Sequence changes in a minibinder against a Flavihumibacter DUF3630 domain-containing protein

Target sequence: MCPVLHTHDGFTEAVIDEDGGLKRFYEVANLLAEELKIRFINKLDDFDSLIWDFSYKGHPLSLHYNIYTGICLYPKQAQKAIAKENKAVAEVASFLESKLWVNTARKYIS

Starting binder: GPTPREIIAWLNMKLVAMKQRLQAAIRRLRAEGKSEARLEKARRAHREAKHRVEMMIAYYESLLQ

Co-folded model of the target and the binder:
Amino acid sequence: MCPVLHTHDGFTEAVIDEDGGLKRFYEVANLLAEELKIRFINKLDDFDSLIWDFSYKGHPLSLHYNIYTGICLYPKQAQKAIAKENKAVAEVASFLESKLWVNTARKYIS
Amino acid sequence: GPTPREIIAWLNMKLVAMKQRLQAAIRRLRAEGKSEARLEKARRAHREAKHRVEMMIAYYESLLQ
């Protein structure tokens, strides 16, 4: 699944895996922690969602699992997001795409 | 620690929040042009999660006998 970027009311949301479940969420979180050295804070775990916050290049972002719509990523302060924060979302989403779909990408690049 | 009554109140607040999140998810899926089958998948996920919370409520209610 390729990440899809949606801009809503001035902020960018990346759909990382709309079919992803909890196991996939942990895989995504581990990729961010291990390869981008991200530390998650303010973990909010609920019966139907997980929202784990982190900082990327000084921009506060949220990794969000929702049992209804899957895994997405967006600026924590969405209503005040600026172009740099939207770019940060796109950069993290692009990184995740390169890691989650490596076999597919390598097949078509060579 | 929290009493059974406090836990039940907290769980009922969670049911309200989950319904609101389902409604928002349905609106988003419709705006994205998703099928009625996809919407029903989301409704089913909600029913299953709601059932689990309701089972927890029933358990704590039994402790108030």

All structures and binding effects below were computed, and only experiments could confirm them.

Trial 1. The binder received Glu32Ile in helix 1 and Ala42Met in helix 2. Glu32 had lain near the like-charged target Glu18, and Ala42 against target Tyr68. The variant ranked far worse than the starting design, the first incumbent. It could not be placed reliably on the target, perhaps because methionine needed more room than Tyr68 allowed.

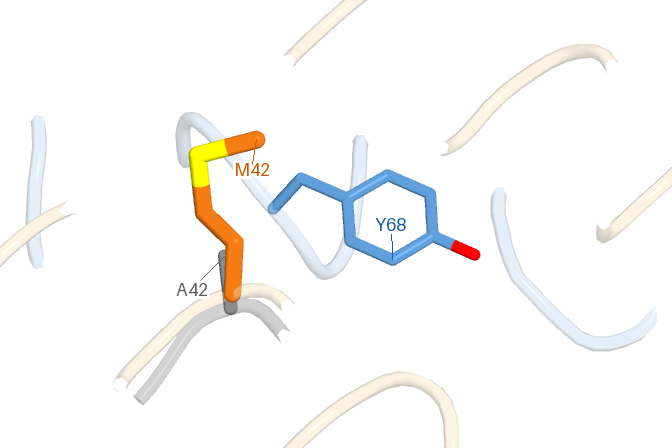
Ala42Met beside target Tyr68, with the old side chain gray, the new one orange and target residues blue. Only one of the repeated predictions is pictured each time, with dashes for its possible hydrogen bonds; the text goes by what most predictions agree on, which may be fewer bonds.

Trial 2. Ala25Arg (helix 1) and Ala42Leu replaced two alanines that both touched target Tyr68. The predicted effect was strongly negative. No dependable binding position emerged, suggesting that one or both larger side chains crowded the tyrosine.

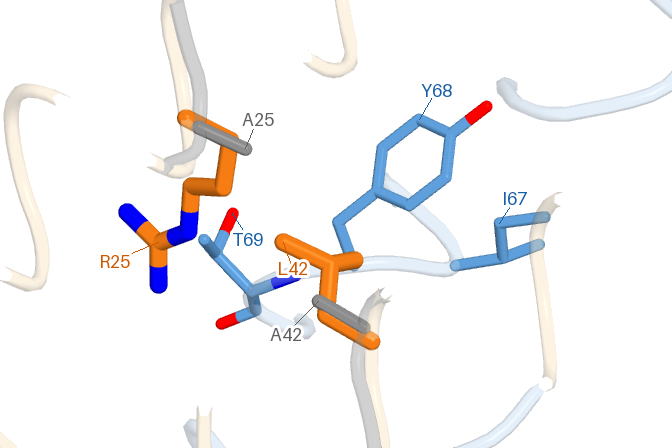
Ala25Arg and Ala42Leu near target Ile67, Tyr68 and Thr69, with the variant overlaid on the earlier design's pose.

Trial 3. Lys34Glu altered a residue in the binder's loop that formed a salt bridge with target Glu18, while Val53Ala (helix 2) shortened one resting on target Phe47. Predicted affinity decreased sharply. Ala53 still reached Phe47, but Glu34 now faced a like charge. Repulsion and thinner hydrophobic packing may both have contributed.

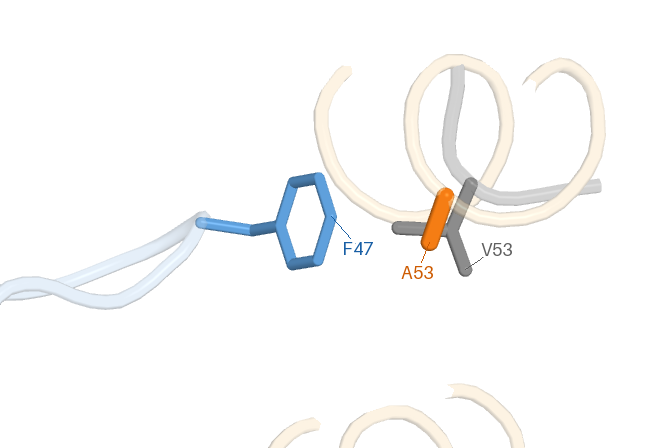
Val53Ala beside target Phe47.

Trial 4. Met18Leu (helix 1) was paired with Ala45Val (helix 2). Met18 had contacted target Phe47 and Asp48, and Ala45 target Ile67. The modelled interaction got weaker. Both replacements kept those partners and also reached Tyr68, but binder Leu11 and Met56 lost Phe47, and Ala42 lost Tyr68. The branched side chains may have shifted how the helices sat.

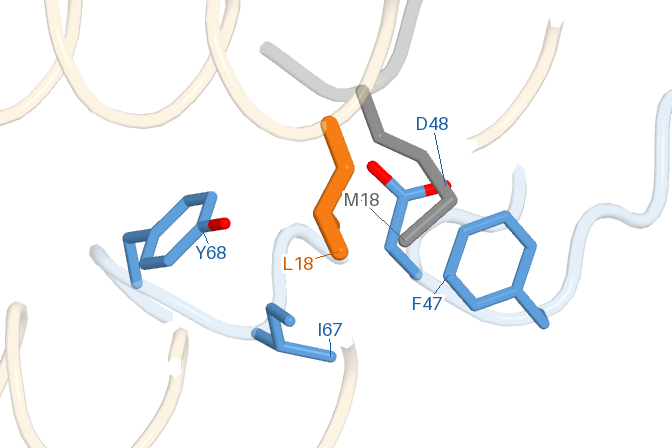
Met18Leu among target Phe47, Asp48, Ile67 and Tyr68.

Trial 5. Leu29Gln (helix 1) and Lys34Ile changed residues that respectively lay against target Thr69 and paired with target Glu18. This design ranked worse. Gln29 retained its contact, but Ile34 only grazed Glu18, and binder Arg38 lost its hydrogen bond to the Tyr68 backbone. As in trial 3, losing the positive charge at position 34 was a plausible cost.

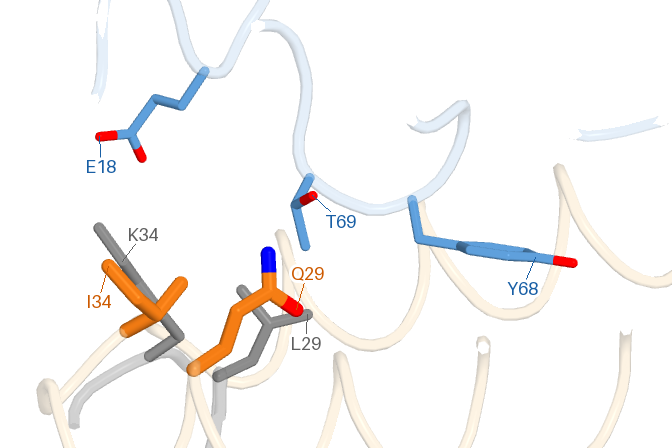
Leu29Gln and Lys34Ile near target Glu18, Tyr68 and Thr69.

Trial 6. Met18Tyr and Arg21Lys were made together in helix 1. Met18 had touched target Phe47 and Asp48, and Arg21 had formed salt bridges with both Asp46 and Asp48. The pair was predicted to destabilize the complex considerably. Tyr18 added a hydrogen bond to Asp46, but Lys21 bridged only to Asp48. Arginine's broad charged group probably spanned the two aspartates better, although tyrosine's bulk could also have hurt.

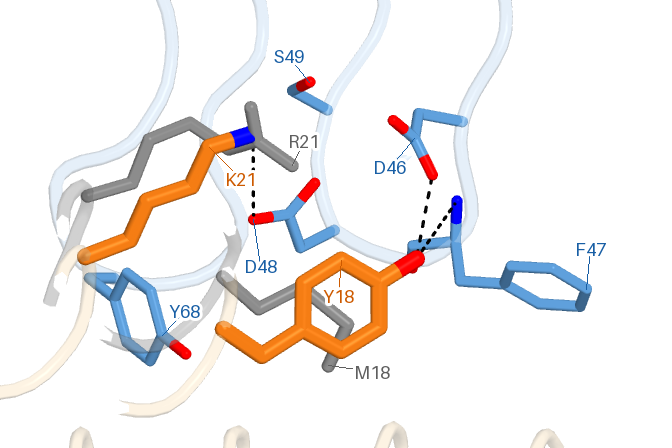
Met18Tyr and Arg21Lys near target Asp46, Phe47, Asp48, Ser49 and Tyr68.

Trial 7. Ala25Met and Met56Phe (helix 2) enlarged residues facing target Tyr68 and Phe47, respectively. Predicted affinity decreased. Both contacts persisted and Met25 also reached Thr69, but binder Leu29 left Thr69 and Arg28 lost its salt bridge with target Glu13. Extra bulk may have lifted that end of helix 1.

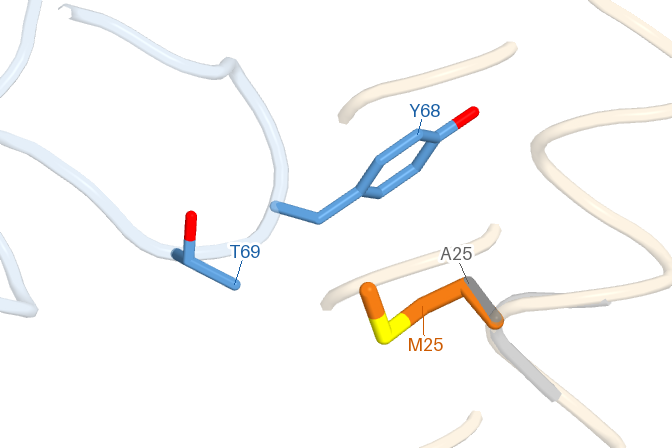
Ala25Met near target Tyr68 and Thr69, with the old binder overlaid on the new pose.

Trial 8. The same contacts with target Tyr68 and Phe47 were varied through Ala25Thr and Met56Tyr. The modelled interaction became much weaker. Each new residue kept its partner, yet binder Leu29 again lost Thr69. Even threonine may have been too large at position 25, though a ring at position 56 was also common to both trials.

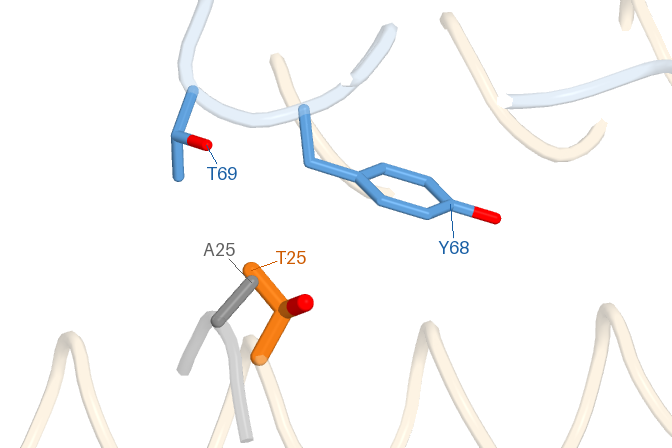
Ala25Thr near target Tyr68 and Thr69.

Trial 9. Lys14Glu and Leu22Met both fell in helix 1. Lys14 had touched target Phe47 and formed a salt bridge with Asp46, while Leu22 lay against target Tyr68. Predicted affinity was essentially unchanged, and the incumbent stayed. Met22 preserved its contact, and Glu14 still touched Phe47 but sat near the like charges of Asp46 and Asp48. The contacts did not explain this tolerance.

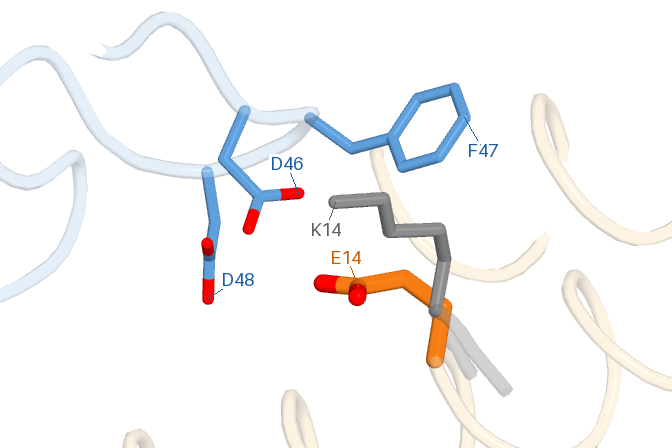
Lys14Glu near target Asp46, Phe47 and Asp48.

Trial 10. Arg28Lys and Ala31Arg were introduced late in helix 1. Arg28 had formed a salt bridge with target Glu13, whereas Ala31 had no consistent partner. The predicted effect was positive, and this variant became the incumbent. Lys28 kept the bridge, and Arg31 brushed target His8. A better fit at Glu13 or added positive charge near this acidic surface could have helped.

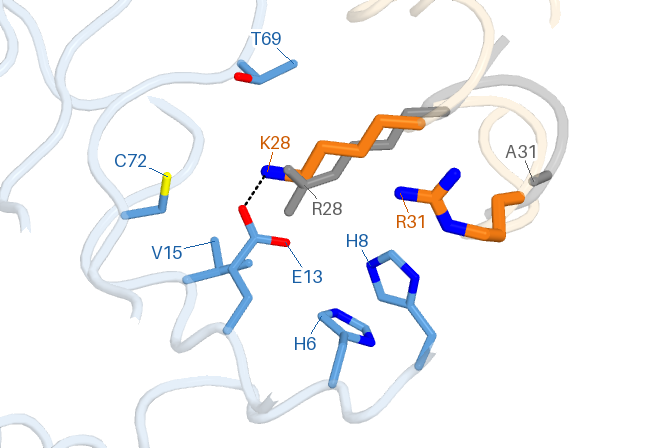
Arg28Lys and Ala31Arg near target His6, His8, Glu13, Val15, Thr69 and Cys72.

Trial 11. Leu11Glu (helix 1) replaced a contact with target Phe47, and Ala49Gly (helix 2) trimmed a residue that just reached target Ile67. The design ranked far below the incumbent. Neither new residue held a steady contact, and binder Trp10 lost Phe47 while Lys14 lost Asp46. A charge beside the hydrophobic cluster, or glycine loosening the helix, may have been responsible.

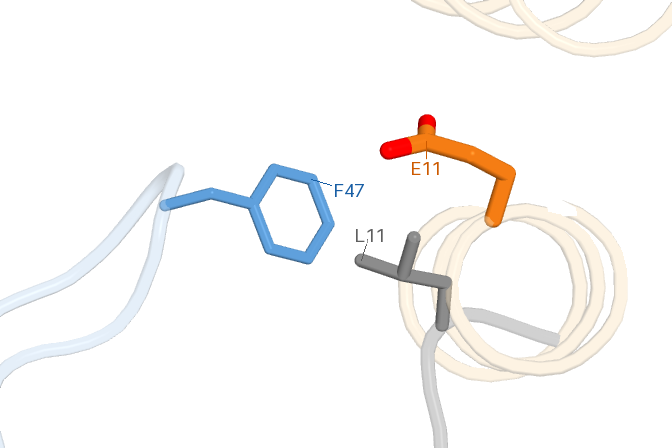
Leu11Glu beside target Phe47.

Trial 12. Met18Asn was combined with Glu32Gln. In the incumbent, Met18 contacted target Phe47 and Asp48, with a backbone hydrogen bond to Tyr68, and Glu32 touched target His6 near the acidic Glu13 and Glu18. Predicted affinity fell. Gln32 stayed on His6 and Asn18 added hydrogen bonds to Asp48 and Tyr68, but binder Trp10 and Leu11 lost Phe47, and Ala45 lost Ile67. Methionine's long, flexible side chain may have supported the surrounding packing better.

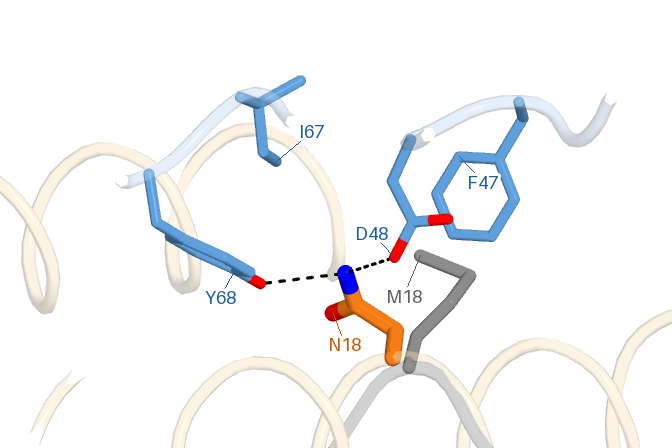
Met18Asn among target Phe47, Asp48, Ile67 and Tyr68.

Trial 13. Leu11Ile and His46Phe (helix 2) changed residues lying against target Phe47 and Tyr68, respectively. The modelled interaction got stronger, and both changes joined Lys28 and Arg31 in a new incumbent. Ile11 had no lasting target contact, Phe46 remained against Tyr68, and binder Arg21 and Lys28 gained packing with target Asp46 and Glu13. A less polar ring may have suited the tyrosine, but the two effects were not separated.

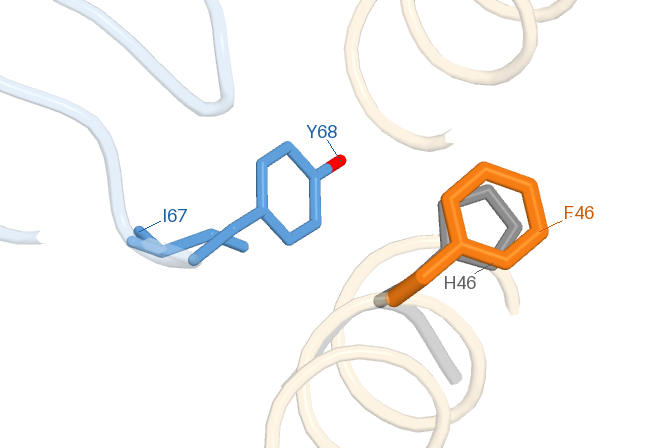
His46Phe near target Ile67 and Tyr68.

Trial 14. Lys28Arg restored the original residue where lysine had bridged to target Glu13 and packed against Glu13 and Thr69. It came with Arg44Gln, at a helix 2 position without a regular target contact. The variant ranked worse. Arg28 kept only the salt bridge, and binder Arg31 and Glu32 lost target His8 and His6. This agreed with trial 10 in suggesting that lysine fitted better, although removing Arg44's charge may also have mattered.

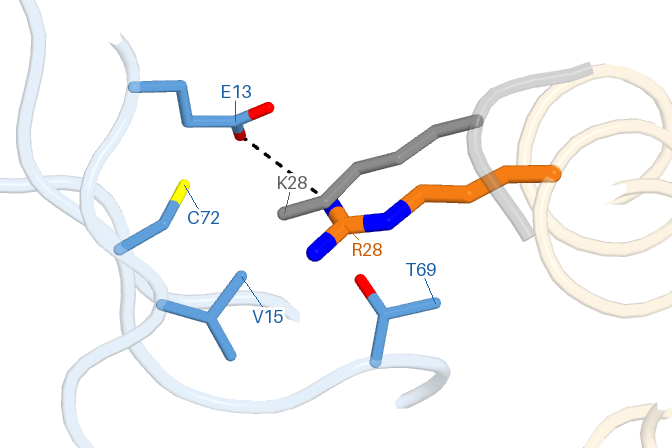
Lys28Arg near target Glu13, Val15, Thr69 and Cys72.

Trial 15. Glu32Gln accompanied Phe46Val, at positions touching target His6 and Tyr68, respectively. Predicted affinity dropped steeply. Both contacts survived, and Gln32 removed the like-charge pairing with target Glu13 and Glu18. Valine probably covered Tyr68 less well than a ring did, though a cost from Gln32 could not be excluded.

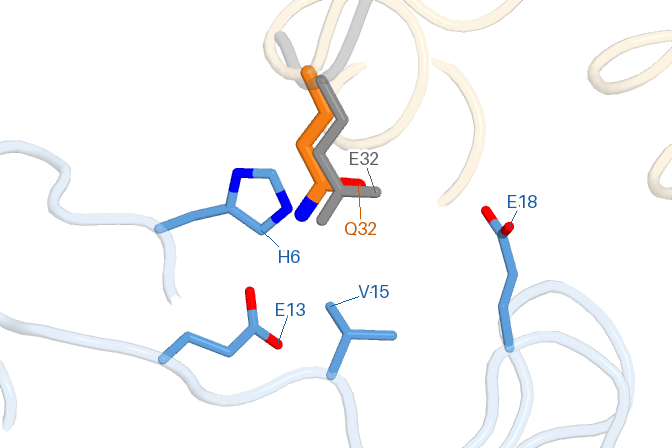
Glu32Gln near target His6, Glu13, Val15 and Glu18.

Trial 16. Glu32Gln, at the target His6 contact, was paired with Ala42Asp, facing target Tyr68. The changes were predicted to destabilize the complex severely, and no trustworthy arrangement of the two proteins was found. Gln32 had allowed one in trials 12 and 15, which pointed to Asp42. Like methionine and leucine, it may have been too large there, with the added cost of burying a charge.

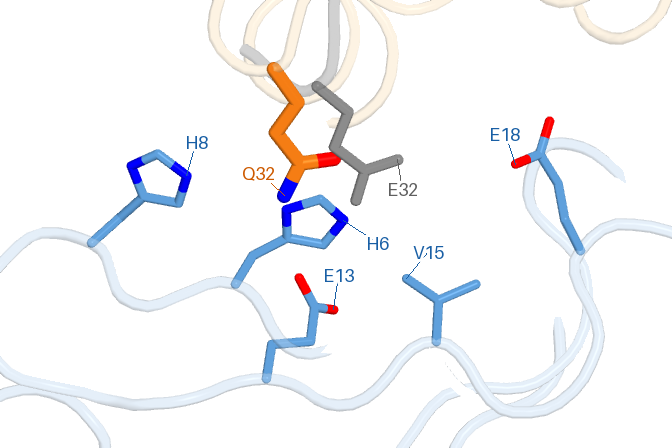
Glu32Gln near target His6, His8, Glu13, Val15 and Glu18, with the variant overlaid on the earlier design's pose.

The best design came from trial 13 and carried Leu11Ile, Arg28Lys, Ala31Arg and His46Phe. It ranked better than the start, and its interface was predicted with confidence.

Final binder: GPTPREIIAWINMKLVAMKQRLQAAIRKLRREGKSEARLEKARRAFREAKHRVEMMIAYYESLLQ

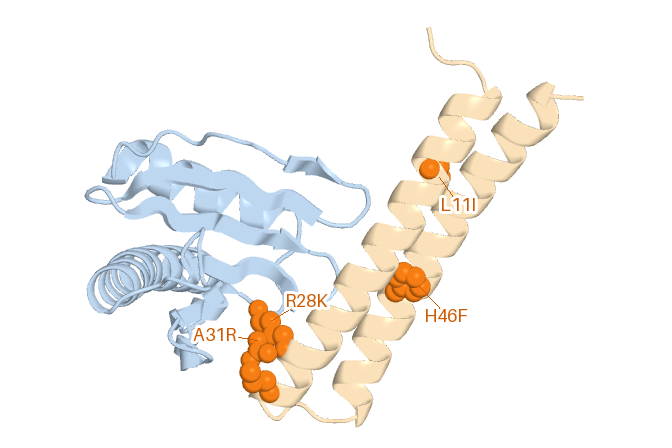
The final complex, with the target pale blue, the binder pale orange and side chains differing from the start as orange spheres.

The predictions favored close packing around two aromatic residues in the target's loops. Phe47 was covered by binder Trp10, Lys14, Met18, Val53 and Met56, and every variant replacing Met18 ranked worse. Tyr68 appeared to need a mixture of sizes: alanine at binder positions 25 and 42, leucine or methionine at 22, and a ring, preferably phenylalanine, at 46. Binder Ala45 and Leu29 covered the neighboring Ile67 and Thr69.

The target's acidic residues were best met by positive side chains: binder Arg21 for Asp46 and Asp48, Lys28 for Glu13, Lys34 and Arg38 for Glu18, and Lys41 for Asp19. The charge on Lys14 seemed less important, and no variant that neutralized Glu32 improved the ranking.

Because changes always came in pairs, these single-position preferences remain inferences. The predictions argued chiefly against enlarging positions 25 or 42, shrinking position 46, removing the positive charge at 34, and trading hydrophobic packing around target Phe47 for new polar contacts.